# Designing a minibinder against precorrin-2 dehydrogenase

The binder covered a surface of precorrin-2 dehydrogenase from Eubacteriales made up of an exposed strand edge, a neighbouring helix bearing both hydrophobic and positively charged side chains, and a loop near the N-terminus. All structures were computed, as was each change's effect on binding; nothing was measured.

Target sequence: MEKAYFPMFVDISEKEILVVGGGKIAARRIRTLLDFTVHITVITPALDEKLRQYADLEKFRWVQRKYRESDITGSDKPDIVLAATGDTEVNAEIGRLCRSLGICVNVADKKEMCDFYFPSIVKTEEVVIGINSGGANPGATKRTREKIEEWLGK

Starting binder, 91 residues: HLTPKELMKKTVKKITEIKKEVAEELAEEGVDPLKLTIPILVQISGLQASAVFKGKYSSDGEIKVDVFNSKGENVLDENGEITDLEKLLIN

Folding the sequences together gives this model.
Amino acid sequence: MEKAYFPMFVDISEKEILVVGGGKIAARRIRTLLDFTVHITVITPALDEKLRQYADLEKFRWVQRKYRESDITGSDKPDIVLAATGDTEVNAEIGRLCRSLGICVNVADKKEMCDFYFPSIVKTEEVVIGINSGGANPGATKRTREKIEEWLGK
Amino acid sequence: HLTPKELMKKTVKKITEIKKEVAEELAEEGVDPLKLTIPILVQISGLQASAVFKGKYSSDGEIKVDVFNSKGENVLDENGEITDLEKLLIN
């Protein structure tokens, strides 16, 4: 059965976003999200080097420890969760927990557990472009994004 | 400086050109460019558009790009120009 993703524009500026993980995938997503919101909490014992300067400038809230279930089930539950650890079973557990609680989740290494695709984004002060290939032709999607970035001076 | 509608038209036109370039590169590499469909969302100053950019071969073998709105309507005329921007816009 083919799964269709409905395209929509979502205002996330006031959404509480929890990112679990601090590696290269998490770093890329956090950098993208920082153009749209300030309400990002990152739970990871260690951050990718590229994120350290952002954490030092307090661009997001860093909780330097391993994830635990109370981070999602507690009284301050997030609106959106990104499971992007290096541990596929931890990511799957986060995905299952979020789905059981009705919390919007993206699981970086399990497409079938995601409530939404994390799009390829090009953003300027005037233009936001979201590109979603559904995983087909990732090289074509990347080339398209790069050419758009070049055109917009990014 | 362009109005939001003028910038939207310019942006869609440029993405169409870029899609054509990518399709031509894929064809040179032996990859079927006609299977590439890229949904793209564009937001400019309160204007939002959703478009699907799809490659095709013209009768002379040239790669051309169609732009479809959410209803499946091609919004480009025979010269590759947007005939009605309102057809691309969403609420």

The binder laid its first helix along the target's helix and paired its first strand with the target's strand. Each trial mutated the template, meaning the best binder so far, and was compared with it.

## Trial 1

Ile15 to Val was paired with Glu25 to Trp in the binder's first helix. Ile15 had rested against target Ile148, while Glu25 had formed salt bridges with target Arg143 and Lys147.

The variant was expected to be a far weaker binder and was dropped. It could not be placed reliably on the target. Replacing a charge partner with a bulky ring was a plausible cause, though the mutations were not separated.

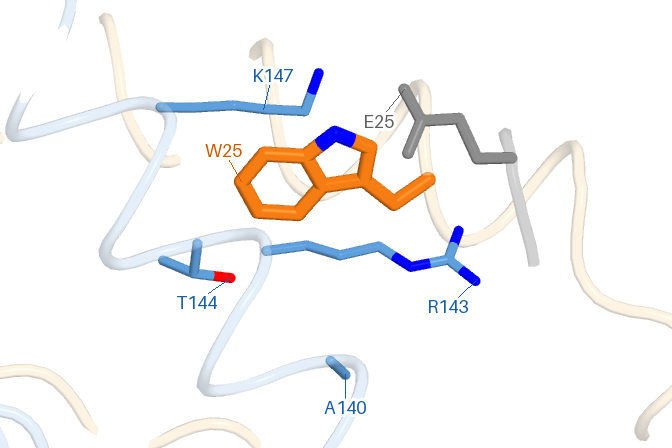
Glu25 to Trp, overlaid on the earlier pose near target Ala140, Arg143, Thr144 and Lys147, with the old side chain gray, the new one orange and target residues blue. In every panel, a dashed line is a polar contact in that particular model; the text goes by what most predictions agree on, which may be fewer bonds.

## Trial 2

Lys19 to Gln changed a helix residue that had no consistent contact with the target.

This design was expected to be a stronger binder and became the template. Gln19 hydrogen-bonded to target Thr144, and binder Leu26, Ile38 and Pro39 gained contacts with target Ala140, Asn137 and Ser133, respectively. A neutral amide probably suited this positively charged helix better than lysine did.

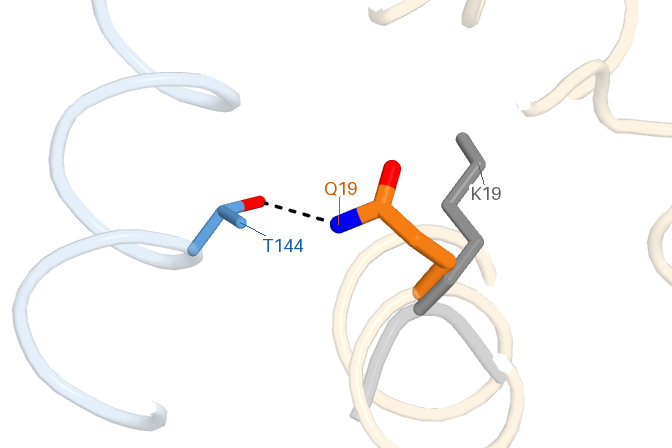
Lys19 to Gln beside target Thr144.

## Trial 3

Glu29 to Asp shortened a helix side chain that had formed a salt bridge with target Arg143.

Predicted binding was about the same, so Glu29 stayed. Aspartate kept the bridge, suggesting that either length of acid could reach the flexible arginine.

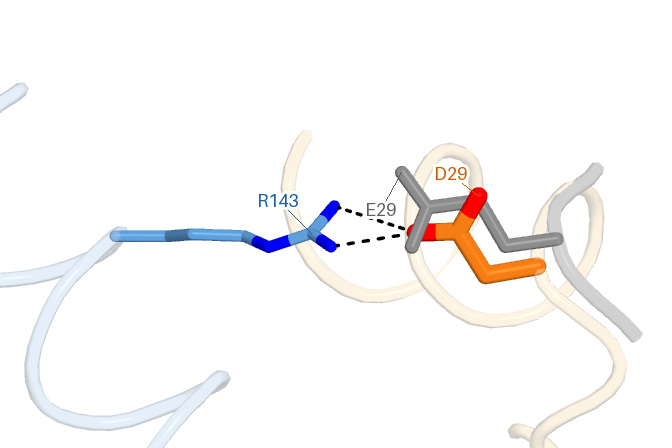
Glu29 to Asp beside target Arg143.

## Trial 4

Ile18 to Asp and Glu25 to Ser in the helix accompanied Leu41 to Thr in the first strand. On the target, Ile18 had touched Thr144, Lys147 and Ile148, Glu25 had paired with Arg143 and Lys147, and Leu41 had covered Pro7 and Phe9.

A far weaker binder was expected, and the template stood. Asp18 touched only target Lys147, and Ser25 offered a hydrogen bond to target Arg143 in place of the salt bridges. Thr41 kept its contacts and added a hydrogen bond to the backbone of target Gly130. Lost hydrophobic packing and charge pairing along the helix were the likeliest costs.

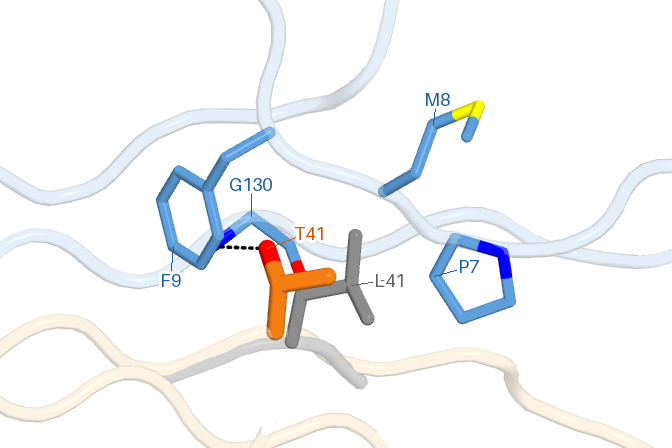
Leu41 to Thr among target Pro7, Met8, Phe9 and Gly130.

## Trial 5

Pro39 to His and Leu41 to Ala both altered the first strand. Pro39 had lain against target Asn132 and Ser133, and Leu41 against target Pro7 and Phe9.

The pair was expected to give a stronger binder and was carried forward. Backbone hydrogen bonds to target Asn132 and Gly130 persisted, but the mutated residues lost touch with target Ser133 and Pro7. These contacts did not explain the gain, and neither mutation could be credited alone.

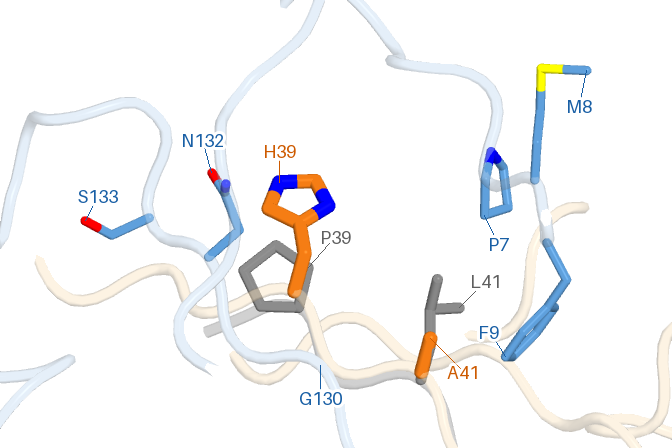
Leu41 to Ala and Pro39 to His with target Pro7, Met8, Phe9, Gly130, Asn132 and Ser133.

## Trial 6

Ala41 to Leu came with the loop mutations Ser45 to Gly and Ser70 to Val. Ala41 had touched target Phe9, Ser45 had grazed target Glu126, and Ser70 had lacked a regular partner.

The result, expected to be a stronger binder, became the template. Leu41 again reached target Pro7, which Val70 also brushed, while Gly45 stayed marginally in touch with target Glu126. Fuller hydrophobic cover of the target's N-terminal loop may have helped, although the individual contributions were unknown.

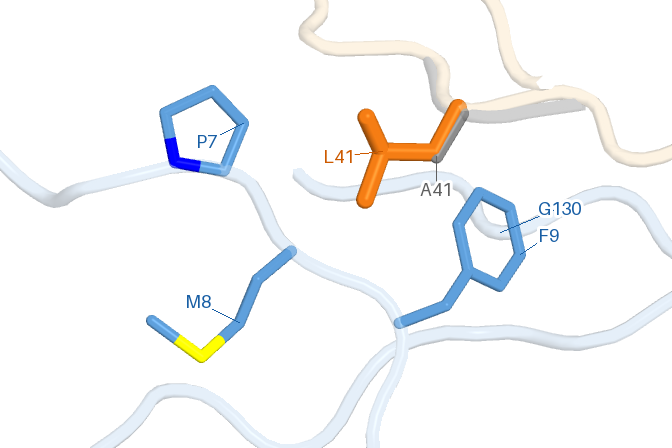
Ala41 to Leu among target Pro7, Met8, Phe9 and Gly130.

## Trial 7

Leu26 to Glu put an acid at a helix position that had leaned on target Ala140 and Arg143.

Expected binding hardly moved, and Leu26 was retained. Glu26 kept those contacts, reached target Gly139 and formed a salt bridge with target Arg143. Losses elsewhere, including binder Lys35's hydrogen bond to target Asn137, may have offset the additions.

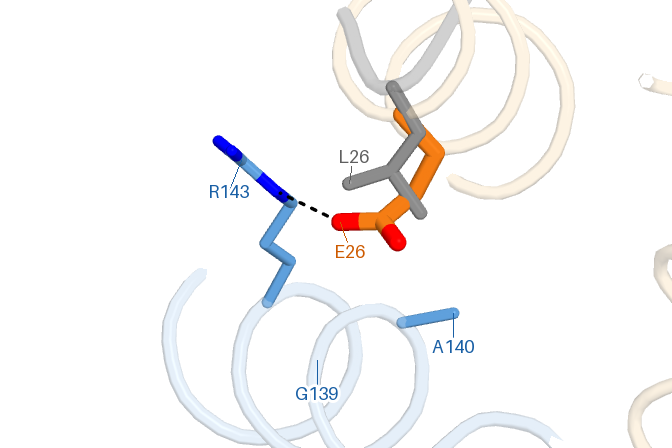
Leu26 to Glu near target Gly139, Ala140 and Arg143.

## Trial 8

Ile15 to Val returned, now with Glu21 to Tyr in the same helix. Ile15 had contacted target Ile148, and Glu21 had formed a salt bridge with target Lys147.

The variant was expected to be a comparable binder and was not adopted. Val15 still met target Ile148, while Tyr21 only skimmed target Lys147. The Glu21 bridge therefore seemed dispensable, and the tolerance of valine pointed toward Trp25 as the problem in trial 1, albeit on a different template.

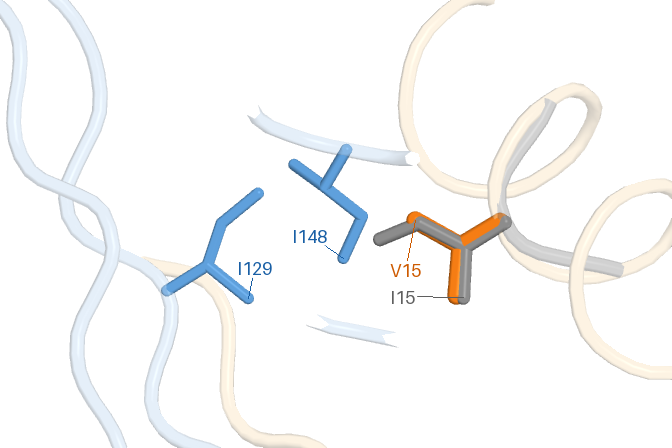
Ile15 to Val near target Ile129 and Ile148.

## Trial 9

Ile15 to Leu, made alone, moved the branch point of the side chain facing target Ile148.

No real change in binding was predicted, leaving the template as it was. Leucine made the same contact, so the exact shape of this aliphatic residue apparently mattered little.

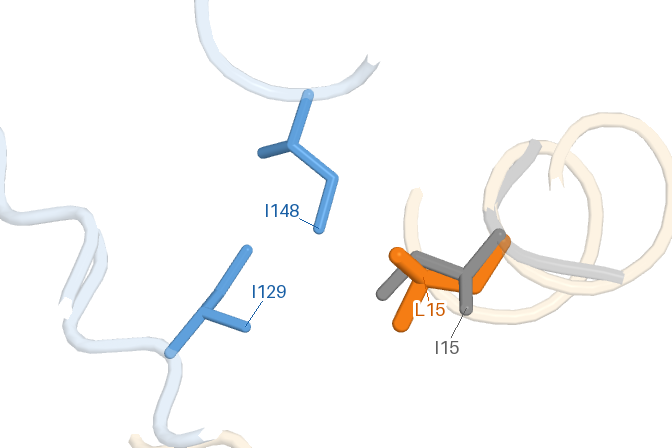
Ile15 to Leu near target Ile129 and Ile148.

## Trial 10

Lys35 to Tyr in a loop joined Leu41 to Phe and Val42 to Asn in the first strand. Lys35 had made a backbone hydrogen bond with target Asn137, Leu41 had covered target Pro7 and Phe9, and Val42 had sat against target Ile129.

This combination was expected to be a weaker binder and was set aside. The binder shifted: Phe41's backbone paired with target Val128 instead of Gly130, and binder His39 lost its backbone bond to target Asn132. Tyr35 and Asn42 made only glancing contacts. A larger ring beside a newly polar residue may have disturbed the strand alignment.

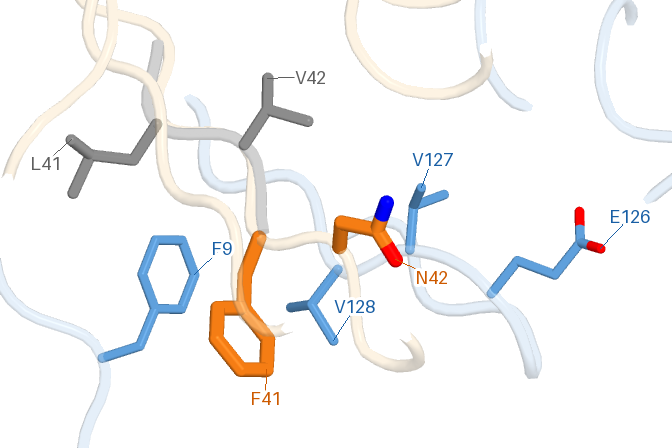
Leu41 to Phe and Val42 to Asn near target Phe9, Glu126, Val127 and Val128, with the old binder overlaid on the new pose.

## Trial 11

Ile15 to Leu was combined with Leu26 to Met in the helix. Ile15 had faced target Ile148, and Leu26 target Ala140 and Arg143.

A binder of similar strength was expected, and neither mutation was kept. Leu15 preserved its contact, whereas Met26 merely brushed target Asn137 and Arg143. Close packing at position 26 thus appeared optional.

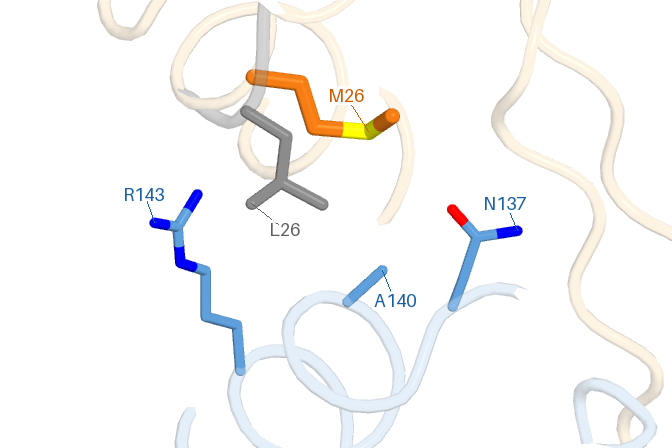
Leu26 to Met near target Asn137, Ala140 and Arg143.

## Trial 12

Ser50 to Asn enlarged a second-strand residue that had rested on target Pro7.

The mutation was expected to make a weaker binder, so serine remained. Asn50 still touched target Pro7, and the contacts offered no clear explanation. The larger amide may have fitted this site or the strand less comfortably.

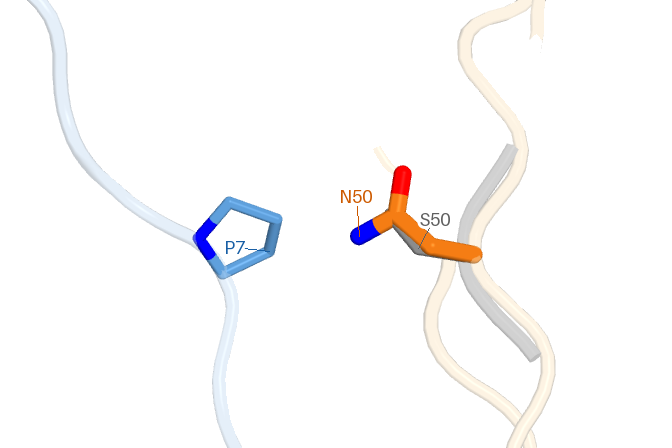
Ser50 to Asn beside target Pro7.

## Trial 13

Glu29 to Trp, Thr37 to Tyr and Gln48 to Trp placed aromatics in the helix, first strand and second strand. Glu29 had paired with target Arg143, Thr37 had grazed target Asn132, Ser133 and Asn137, and Gln48 had lain on target Phe9.

The design was expected to be a much weaker binder and was discarded. Trp29 found no lasting partner, Tyr37 remained peripheral, and Trp48 stayed on target Phe9. Binder Leu26 also lost contact with target Arg143. Losing the salt bridge probably contributed, though any of the large rings might have fitted poorly.

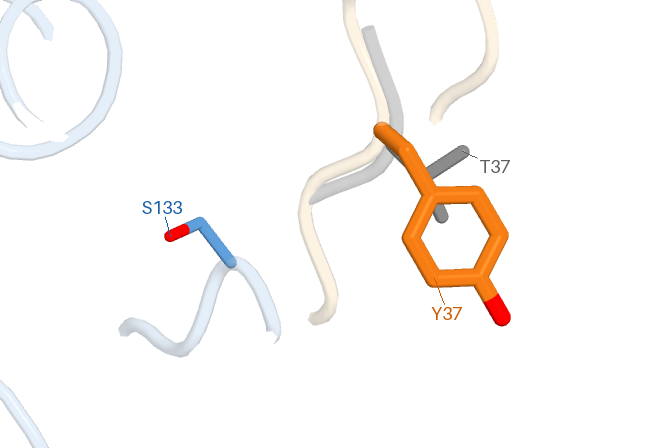
Thr37 to Tyr beside target Ser133.

## Trial 14

Ile40 to Tyr and Gln43 to Leu changed first-strand residues that had touched target Ile131 and Phe9, respectively.

Predictions pointed to a weaker binder, and the template was unchanged. Tyr40 additionally reached target Ile129 and Thr144, and Leu43 kept glutamine's contacts. However, binder Ile15 and Leu26 lost touch with target Ile148 and Arg143. The tyrosine may have wedged the helices apart, though it was not tested alone.

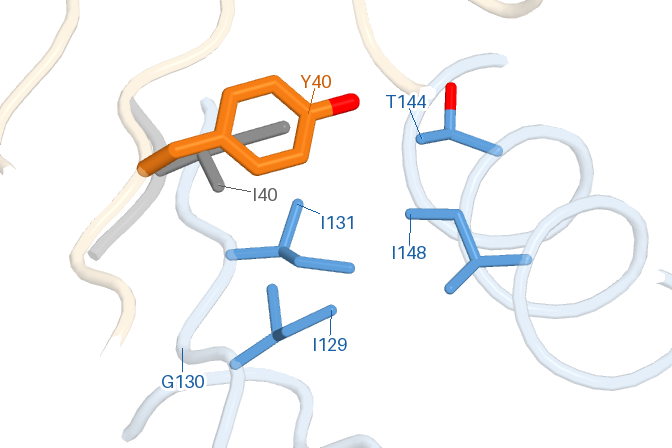
Ile40 to Tyr among target Ile129, Gly130, Ile131, Thr144 and Ile148.

## Trial 15

Ile44 to Val trimmed a first-strand residue lying against target Val127.

Binding was expected to be essentially unchanged, and Ile44 stayed. Valine held the same contact, suggesting that a smaller branched side chain sufficed.

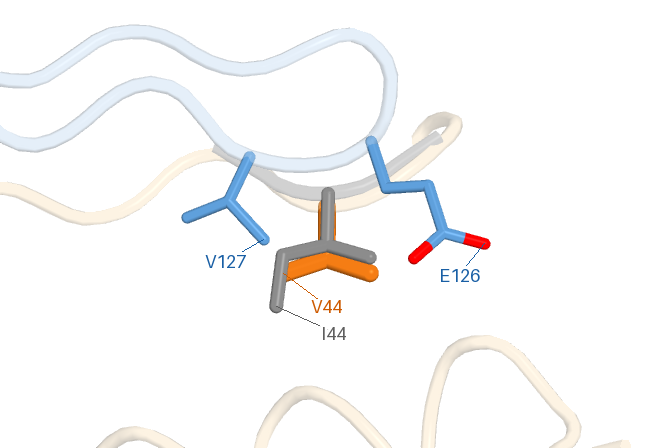
Ile44 to Val near target Glu126 and Val127.

## Trial 16

Gln19 to Phe in the helix came with Ala51 to Gly in the second strand and Asp84 to Asn in a loop. Only Gln19 had consistently engaged the target, through its hydrogen bond to Thr144.

The variant was expected to bind about as well as the template and was not retained. Phe19 only grazed target Thr144, binder Ile38 moved from target Ala140 to Thr144, and Gly51 and Asn84 made no regular contact. The hydrogen bond thus seemed inessential, so the gain in trial 2 may have come partly from removing lysine.

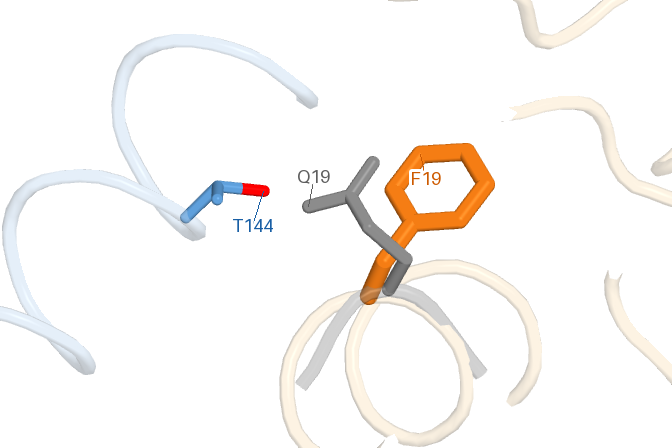
Gln19 to Phe beside target Thr144.

## The resulting design

The best design came from trial 6 and was expected to be a far stronger binder than the start, with a confidently predicted interface. It carried Lys19 to Gln, Pro39 to His, Ser45 to Gly and Ser70 to Val, with Leu41 restored.

Final binder sequence: HLTPKELMKKTVKKITEIQKEVAEELAEEGVDPLKLTIHILVQIGGLQASAVFKGKYSSDGEIKVDVFNVKGENVLDENGEITDLEKLLIN

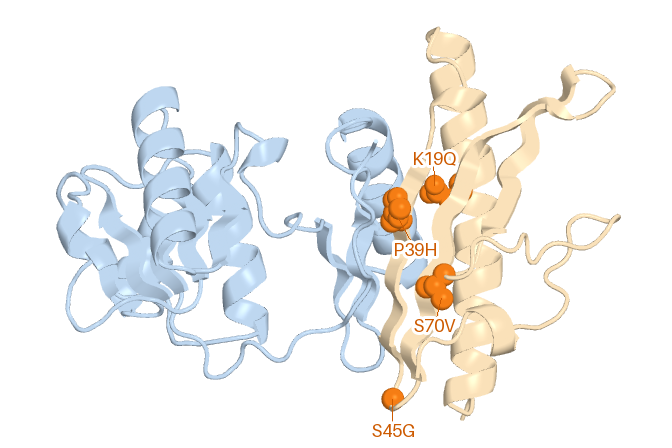
The final complex, with the target pale blue, the binder pale orange and side chains that differ from the start as orange spheres.

## What the target wanted from a binder

The predictions favored a binder strand whose backbone at positions 39, 41 and 43 paired with target Asn132, Gly130 and Val128. Branched hydrophobic residues at 40, 42 and 44 met target Ile131, Ile129 and Val127, while binder Leu41, Gln43, Gln48 and the small Ser50 covered target Pro7 and Phe9.

Along the binder's helix, they favored aliphatic residues at 15, 18 and 22, a neutral residue at 19, and acids at 25 and 29 facing target Arg143, with Glu25 also reaching target Lys147. Binder Lys10, Thr11 and Lys14 covered target Trp151 but were never varied. Positions 21 and 26 tolerated changes in chemistry.

The clearest single change to avoid was Asn at 50. Combined mutations also argued against removing the acids at 25 and 29, making 18 or 42 polar, and placing aromatic rings at 40 or 41, although none of those effects was isolated.